Substitutions in an antibody Fv modelled against a solute-binding protein domain

The target is a solute-binding protein family 3/N-terminal domain-containing protein from the Terrabacteria group.

Target sequence: MKREEVLAALKAGEFDGISHTYQPTSDGFSKNSYQTKMSVSYGTIEVTKIITGKSFNGKENERFVDRDTEVLSDYKAVKFIEKRPYYFSQRRPDLF

Starting heavy and light chains, each numbered sequentially: VH: QVQLVQSGAEVKKPGASVKVSCKASGYSFDDDIIHWVRQAPGQRLEWMGWILTHFGLKKYSQKFQGRVTITRDTSASTAYMELSSLRSEDTAVYYCAGEGFGAYTDNYFAYWGQGTLVTVSS VL: DIQMTQSPSTLSASVGDRVTITCRASQSILDGLAWYQQKPGKAPKLLIYDANNLQSGVPSRFSGSGSGTEFTLTISSLQPDDFATYYCQQDYGTPETFGQGTKVEIK

In silico complex, binder last:
């Protein structure tokens, strides 16, 4: 992958509108579900982790939802794209 | 919860090959990056390569290019590392390590296998 | 390859001491640095990622700082469980490389 050119393409909006939702399988024991949302807009990749599960409150299991969002820096955005070329390469396959 | 379990210790002669397995459980193996790292006795950790489990995309350290092969079997949730043309200098503990998947997908080596000792002696 | 150099190589300390370990990169790696703890016969354990983010389940007495070429791991009050070898690691460049380690021993 051509890191400098990928970063320039990202900042130019060539990857805008990419969005992916992935929910890995529960581990069977904790029964937590993990969902990661990715979105790309104006040269910025936002990644939101959504954890859905149940925890015992002393009487019954309660469903919980945790959300956490991270905006990736230039370095991290390039590393993120490099490790996940199948989401980004369709727009600029010459860079991958 | 998350577990990487490696195959057992091996004793090899110079010139042989070794294949170490790394079986994942407790998370989705289908979208992770598995690294292989070794540590010779008393030495620093040394990165060997990685595999992206979803597509089988891989990258090797130039030092091991031509001798290392990293593969995976997604139906078995297992990654493999094979090192050929073994020498005494390859005596080390070999680790697999996963980055894990979630909102913060840049956790370096968040999950480690227990290690596999490979001894190369004549 | 990006060379990672730790100092000191060995550090003698007592329970309760503040411990500082330094890692230097041969070129800028921005914040692409992690810290690991390793005990004899065990796999390394991730402590800090991206220079200053505490990994889940790691005690708050551990902290990381730095960017660019110089990075520091600090243990604010050393505990018996903290006697181990510590490694820094960069993932900015390929190959990913580790420091030579800093062994923290009982004084």
């Amino acid at each position: 992958m051509k890191r400098e050119e990928v970063l320039a393409a990202l900042k130019a909006g060539e990857f805008d509108g990419i969005s992916h939702t992935y929910q890995p399988t529960s581990d069977g024991f904790s029964k937590n579900s993990y969902q990661t949302k990715m979105s790309v807009s104006y040269g910025t990749i936002e990644v939101t982790k959504i954890i859905t599960g149940k925890s015992f409150n002393g009487k019954e299991n309660e469903r919980f939802v945790d959300r956490d969002t991270e905006v990736l820096s230039d370095y991290k955005a390039v590393k993120f794209i490099e490790k996940r070329p199948y989401y980004f390469s369709q727009r600029r396959p010459d860079l991958f | 919860q998350v577990q990487l379990v490696q195959s057992g210790a091996e004793v090899k002669k110079p010139g042989a090959s070794v294949k170490v397995s790394c079986k994942a459980s407790g998370y989705s193996f289908d979208d992770d990056i598995i690294h292989w790292v070794r540590q010779a006795p008393g030495q620093r950790l040394e990165w060997m390569g990685w595999i992206l489990t979803h597509f089988g995309l891989k990258k090797y350290s130039q030092k091991f290019q031509g001798r290392v092969t990293i593969t995976r079997d997604t139906s078995a949730s297992t990654a493999y590392m094979e090192l050929s043309s073994l020498r005494s200098e390859d005596t080390a503990v070999y680790y697999c390590a996963g980055e894990g998947f979630g909102a913060y997908t840049d956790n370096y080596f968040a999950y480690w296998g227990q290690g596999t000792l490979v001894t190369v002696s004549s | 390859d990006i060379q990672m150099t730790q100092s000191p190589s060995t550090l003698s300390a007592s329970v309760g001491d503040r411990v500082t370990i330094t890692c230097r990169a041969s070129q800028s790696i921005l914040d692409g640095l992690a810290w690991y703890q390793q005990k004899p016969g065990k796999a390394p354990k991730l402590l800090i990622y991206d220079a200053n983010n505490l990994q889940s389940g790691v005690p708050s007495r551990f902290s990381g700082s730095g960017s660019g070429t110089e990075f520091t791991l600090t243990i604010s009050s050393l505990q018996p469980d903290d006697f181990a070898t510590y490694y820094c690691q960069q993932d900015y460049g390929t190959p990913e490389t580790f420091g030579q380690g800093t062994k923290v021993e009982i004084k």

Every structure and effect described here is predicted, and none rests on a binding measurement.

Design 1. The variant with heavy L52K, F101M and Y108T is annotated as affinity-lowering in the prediction. It exchanges hydrophobic and aromatic side chains in CDR-H2 and CDR-H3 for charged, flexible or smaller ones. Neither it nor the starting Fv can be placed reliably on the target, so contacts cannot explain the difference. The starting Fv remains the working design.

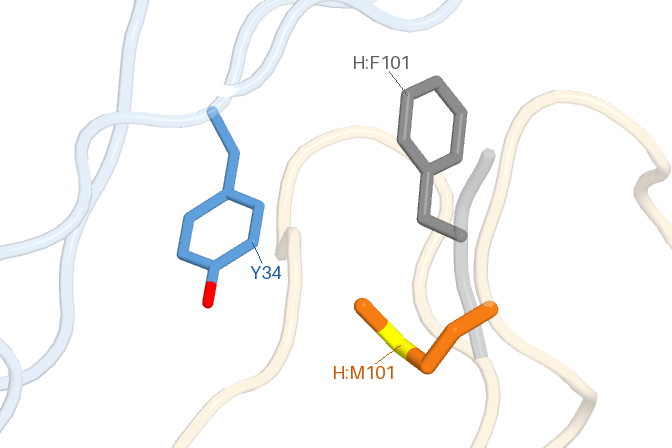
Heavy F101M is shown with target Y34, with the old side chain in gray, the new one in orange and the target in blue. Here and below, any dashes link polar atoms that lie close in one sampled model; some don't hold up in repeat predictions, and the text doesn't count them.

Design 2. Together, heavy L57K and F101L and light G93D push predicted binding upward. A defined binding mode now emerges, with heavy K57 (CDR-H2) resting against target P85 and heavy L101 (CDR-H3) just grazing target T36. Light D93 (CDR-L3) forms a salt bridge with target R3, supplying a charge that glycine lacks. This pairing may help orient the Fv, although no substitution is tested alone. All three are carried into the working design.

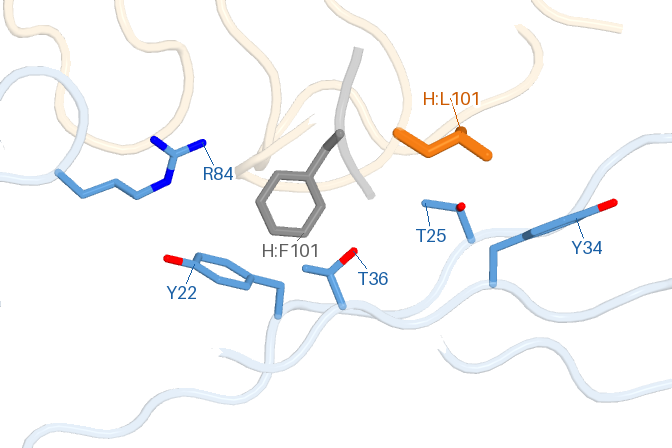
Heavy F101L is shown with target Y22, T25, Y34, T36 and R84.

Design 3. With heavy D106Y and light D91L and Y92Q, computed affinity decreases relative to the working design. Heavy D106 (CDR-H3) has only marginal contact with target K49 to lose. In CDR-L3, however, leucine cannot keep the salt bridge from light D91 to target K79, and glutamine lacks the ring that light Y92 lays against target Y75. Either loss could contribute. The variant finds no reliable placement and is dropped.

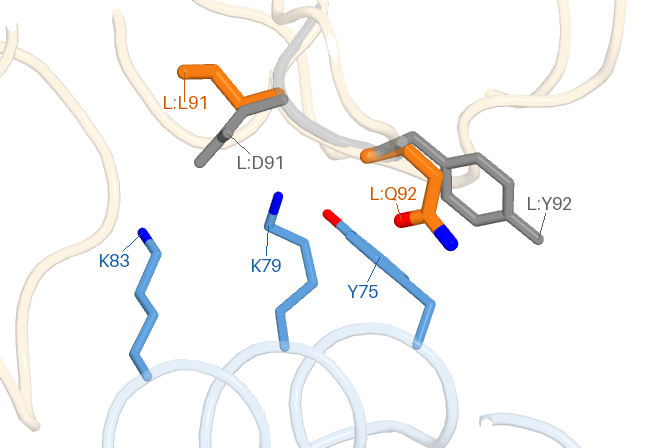
Light Y92Q and D91L are shown with target Y75, K79 and K83.

Design 4. In silico, heavy D31G and Y104I with light Y92D should lower affinity for the target. In the working design, heavy D31 (CDR-H1) touches target Y22 and hydrogen-bonds to the backbone of target Q23. Heavy Y104 (CDR-H3) meets target V47, and light Y92 meets target Y75. Removing one side chain and two aromatic rings plausibly leaves too little contact surface, and the variant's binding mode is unresolved.

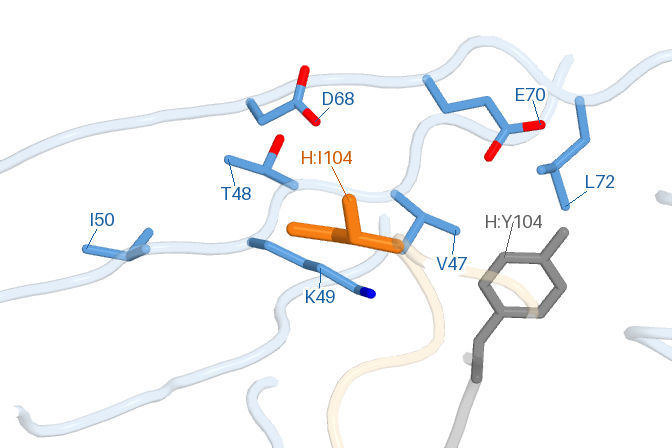
Heavy Y104I is shown with target V47, K49, I50, E70 and L72.

Design 5. The variant carrying heavy I33H and D106N and light D31S is expected to bind more weakly than the working design. Histidine puts a polar ring where heavy I33 (CDR-H1) lies against target K83, and serine may be too short to reproduce the hydrogen bond and packing of light D31 (CDR-L1) with target Y75. Heavy D106 has little contact to give up. No dependable complex is obtained, so these explanations are tentative.

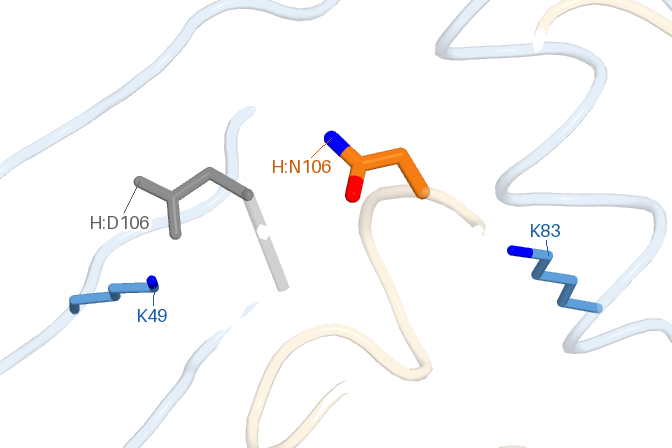
Heavy D106N is shown with target K49 and K83.

Design 6. The combination of heavy Y104S with light L30F and D93W is annotated as lowering predicted affinity. Serine strips away the ring that meets target V47, while phenylalanine adds bulk where light L30 (CDR-L1) already touches target Y75. Tryptophan cannot replace the salt bridge from light D93 to target R3. The model does not settle on an arrangement, and design 2 remains the working design.

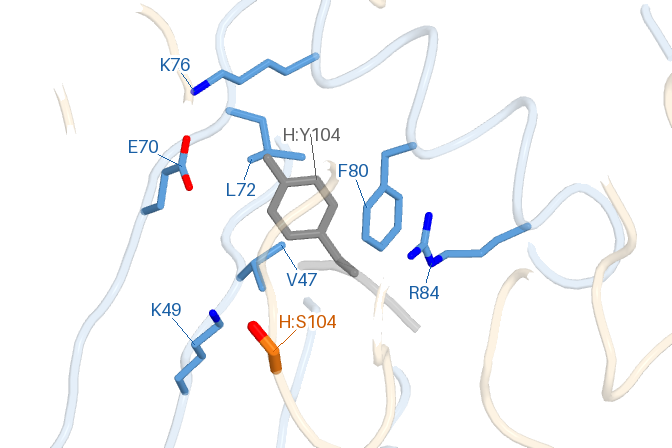
Heavy Y104S is shown with target V47, K49, E70, L72 and F80.

Design 7. Heavy D106Y with light D91L and T94Y pushes predicted binding sharply upward. The Fv reorients, and heavy position 106, formerly just brushing target K49, now sets a tyrosine against target L72, K76 and F80. An aromatic ring suits this patch of hydrophobic side chains and the aliphatic part of a lysine. Light Y94 (CDR-L3) lies along target K79 and hydrogen-bonds to target E82, where threonine has no lasting contact. Light L91 gives up the salt bridge to target K79 but keeps the backbone hydrogen bond.

Elsewhere, heavy W50 (CDR-H2) gains contact with target E82 and K83, while light D31 loses its packing against target Y75 and approaches the like-charged target E70. Design 3 also contains heavy D106Y and light D91L, so their value apparently depends on gaining light Y94, keeping light Y92, or both. All three substitutions enter the working design.

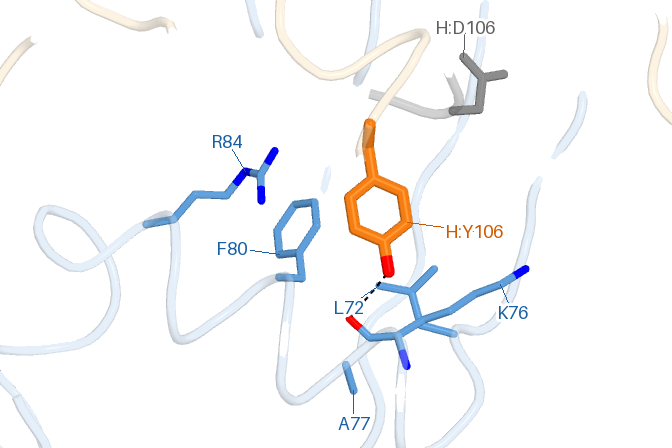
Heavy D106Y is shown with target L72, K76, A77, F80 and R84.

Design 8. With heavy W50K, E99W and Y104W, computed affinity falls far below that of the working design. Lysine replaces the broad ring covering target E82 and K83, and tryptophan removes the carboxylate of heavy E99 (CDR-H3) that pairs with target K83. Heavy Y104 sits against target Y34 and K49, with backbone hydrogen bonds to target T36 and K49, and a larger ring may fit poorly there. The variant has no credible docked position.

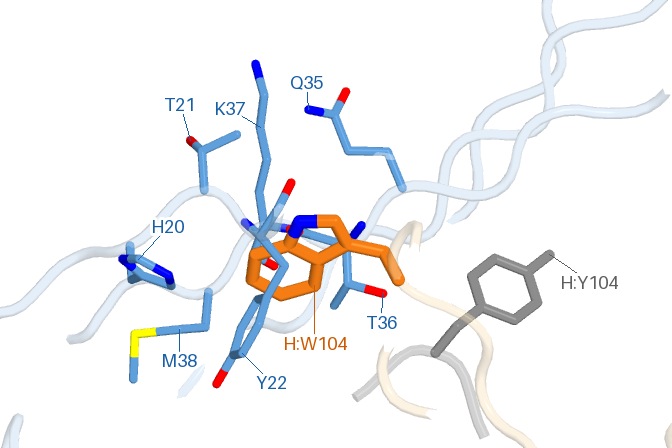
Heavy Y104W is shown with target Y22, Q35, T36, K37 and M38.

Design 9. In silico, heavy I33Q with light G32V and Y92F should greatly lower affinity. Locally, the substitutions look tolerable. Heavy Q33 stays against target K83 and adds a hydrogen bond, and light F92 keeps its contacts with target R3 and Y75. Light V32 (CDR-L1) trades the glycine's backbone hydrogen bond to target Y75 for packing. However, heavy W50 leaves target E82 and K83, and heavy K59 (CDR-H2) loses its salt bridge to target E82. These losses seem to outweigh new salt bridges from heavy E99 to target R84 and from light E96 to target K83.

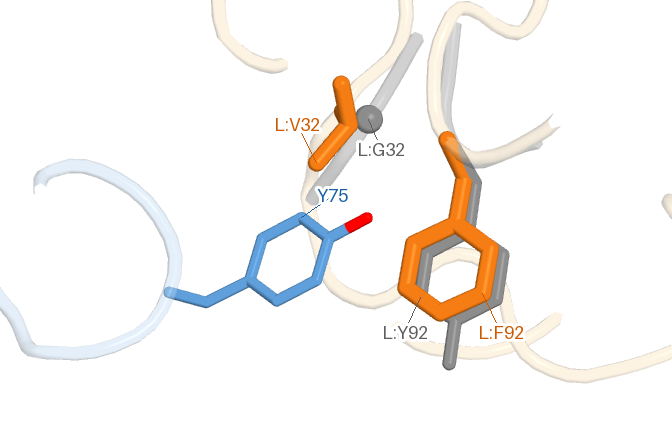
Light Y92F and G32V are shown with target Y75.

Design 10. The variant carrying heavy L52R and L101I and light Y94L is expected to bind much more weakly than the working design. None of the new residues holds a stable contact. Heavy L52 (CDR-H2) normally meets target K83 and P85, and an arginine may be repelled by that lysine. Heavy I101 loses target T25, and light L94 loses target K79 and has no hydroxyl for target E82. The Fv moves, also detaching heavy W50 from target E82 and K83 and heavy F55 from target P85.

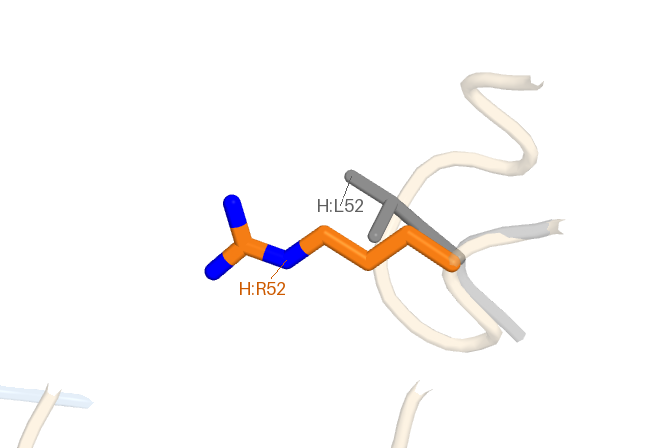
Heavy L52R is shown with no target residue near enough to be drawn.

Design 11. The variant with heavy K57R and light I29V and D31L is annotated as strongly affinity-lowering in the prediction. Heavy R57 reaches target P85, whereas the lysine only skims target M1 and E82, and light V29 (CDR-L1) loses a faint contact with target Y75. Light L31 removes the like-charge approach to target E70, but also the hydrogen bond to target Y75 and the salt bridge to target K76, which may matter more. Despite new contacts elsewhere, the repositioned Fv loses those of heavy L52 with target K83 and P85 and of heavy W50 with target E82.

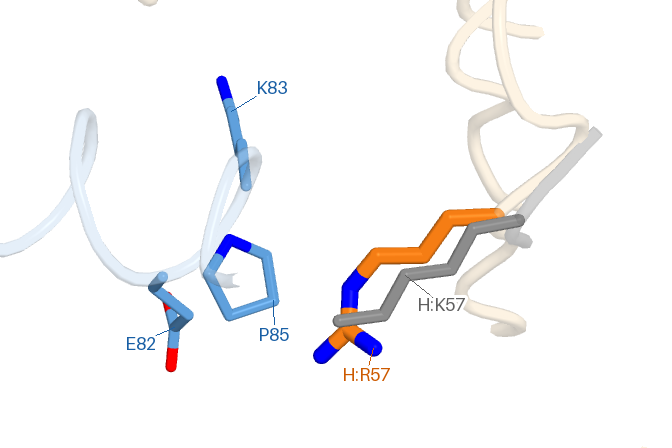
Heavy K57R is shown with target E82, K83 and P85.

Design 12. Heavy L52V, Y104S and Y106N push predicted binding steeply downward. The shorter heavy V52 still reaches target K83 but not P85. Heavy S104 loses the contacts with target Y34, T36 and K49 and merely grazes target R84, while heavy N106 leaves the patch formed by target L72, K76 and F80. In the altered orientation heavy T105 picks up target E70 and L72, apparently a poor exchange for the two aromatic rings.

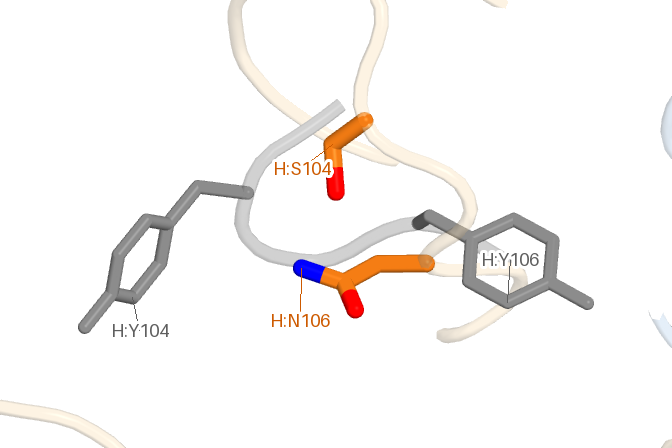
Heavy Y104S and Y106N are shown with no target residue within drawing range.

Design 13. With heavy Y106N and light Y92S and D93Y, computed affinity is greatly decreased relative to the working design. Small polar residues replace the rings that cover target L72, K76 and F80 (heavy Y106) and target Y75 (light Y92). The added tyrosine has no charge to pair with target R3. Weakening both CDR3 loops at once probably explains why no clear binding mode survives.

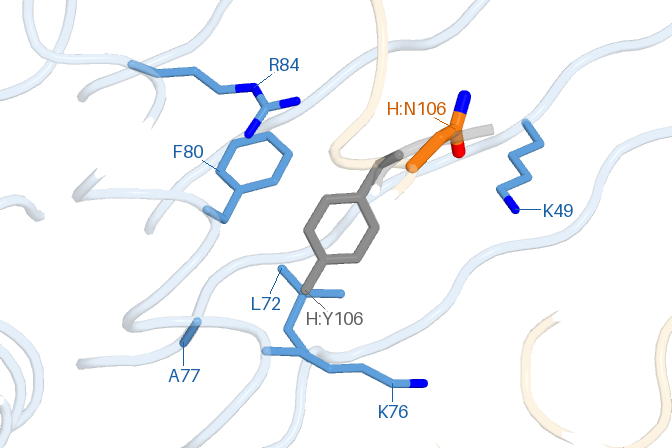
Heavy Y106N is shown with target K49, L72, K76, F80 and R84.

Design 14. In silico, heavy W50F and Y106S with light Y94V should lower affinity substantially. Each substitution shrinks an aromatic residue that engages the helical target surface from K76 to K83. Phenylalanine offers less area to target E82 and K83, serine is unlikely to span target L72 and F80, and valine cannot hydrogen-bond to target E82 through its side chain. The variant's placement is too uncertain to separate these effects.

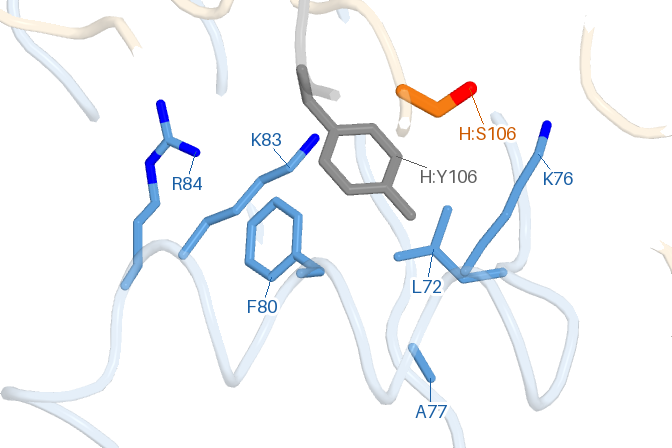
Heavy Y106S is shown with target L72, K76, F80, K83 and R84.

Design 15. The variant carrying heavy Y104S and light Y92E and Y94L is expected to bind far more weakly than the working design. It removes the tyrosines facing target Y34 and K49, target Y75, and target K79 and E82, respectively. Although glutamate could in principle pair with the nearby target R3, no reliable complex forms. The result is consistent with a collective need for these rings.

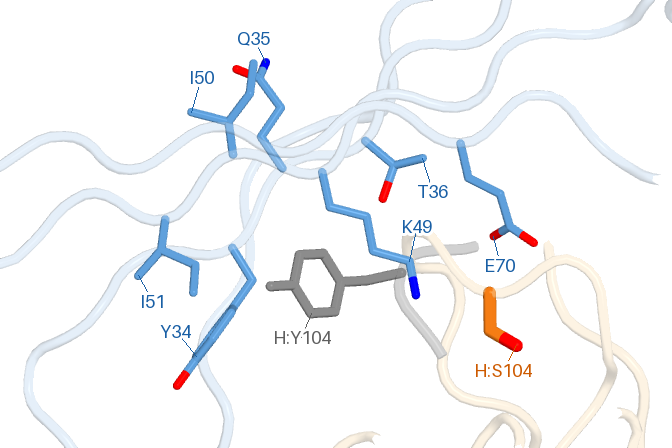
Heavy Y104S is shown with target Y34, Q35, T36, K49 and E70.

Design 16. The combination of heavy K59R with light L91N and Y92F is annotated as lowering predicted affinity. Heavy R59 preserves the salt bridge to target E82, and light N91 preserves the backbone hydrogen bond to target K79. Light F92 still lies against target Y75 but loses the backbone hydrogen bond to target R3. That bond survives the same substitution in design 9, so the missing hydroxyl alone is an unlikely cause. Heavy Y106 also loses target L72, and light S56 (CDR-L2) loses its hydrogen bond to target D27. These small losses may add up.

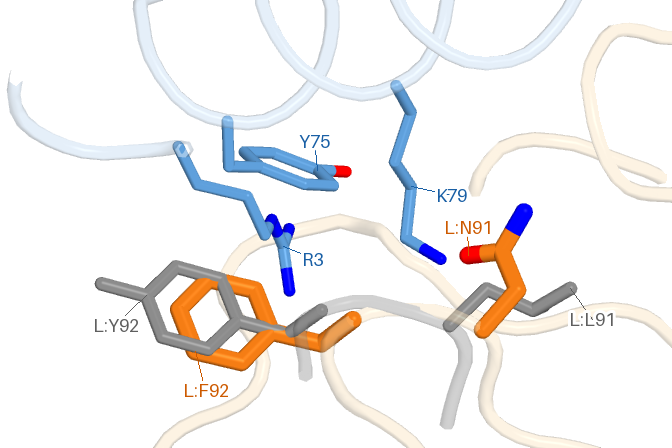
Light Y92F and L91N are shown with target R3, Y75 and K79.

Design 17. Heavy Y106L with light D31E and L91T pushes predicted binding strongly downward. Heavy L106 still touches target L72, K76 and F80, and light T91 adds a backbone hydrogen bond to target Y75 while keeping the one to target K79. Light E31, however, loses target Y75 and K76 despite retaining its charge, which suggests that side-chain length matters. As in design 11, the Fv is displaced, with heavy L52 leaving target K83 and P85 and heavy W50 leaving target E82.

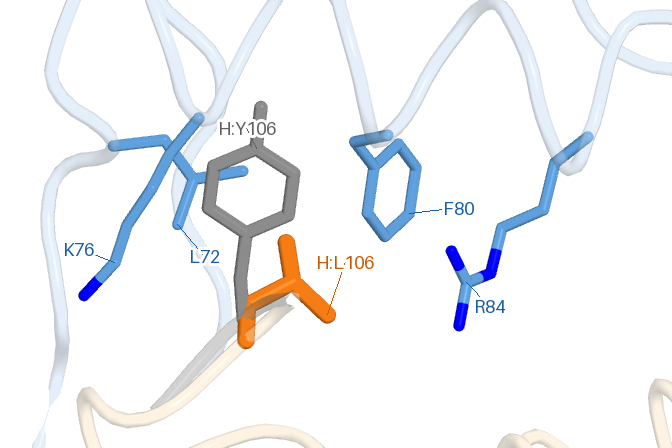
Heavy Y106L is shown with target L72, K76, F80 and R84.

Design 7 is the best overall, with predicted binding far stronger than that of the starting Fv and an interface modelled with moderate confidence. It carries heavy L57K, F101L and D106Y and light D91L, G93D and T94Y.

Final sequences: VH: QVQLVQSGAEVKKPGASVKVSCKASGYSFDDDIIHWVRQAPGQRLEWMGWILTHFGKKKYSQKFQGRVTITRDTSASTAYMELSSLRSEDTAVYYCAGEGLGAYTYNYFAYWGQGTLVTVSS VL: DIQMTQSPSTLSASVGDRVTITCRASQSILDGLAWYQQKPGKAPKLLIYDANNLQSGVPSRFSGSGSGTEFTLTISSLQPDDFATYYCQQLYDYPETFGQGTKVEIK

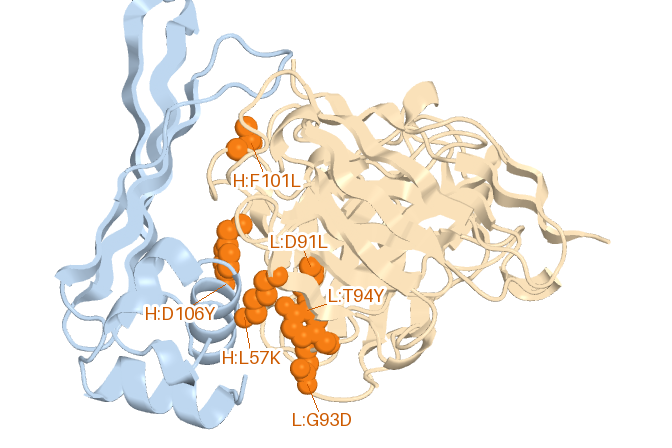
The final complex is shown with the target in pale blue, the Fv in pale orange and the side chains that differ from the start as orange spheres.

Because the substitutions come in groups, preferences at single positions are inferred. The predictions favor broad aromatic and hydrophobic coverage of the target surface from L72 to Y86. Tyrosine suits heavy 106 against target L72, K76 and F80, light 92 against target Y75, and light 94 against target K79 and E82. Heavy I33, W50, L52 and F55 together cover target E82, K83, P85 and Y86, while heavy Y104 extends the interface to target Y34, T36 and K49.

Around this core, the predictions favor complementary charges: light D93 for target R3, light D31 and D50 for target K76, light E96 for target K79, heavy E99 for target K83, and heavy K59 for target E82. Light 91 can bind target K79 through its backbone and need not be acidic. The models disfavor designs that replace the interface tyrosines, put a positive charge at heavy 50 or 52, or exchange light D31, even for glutamate. They also disfavor local gains that come with heavy W50 or L52 pulling away from the target.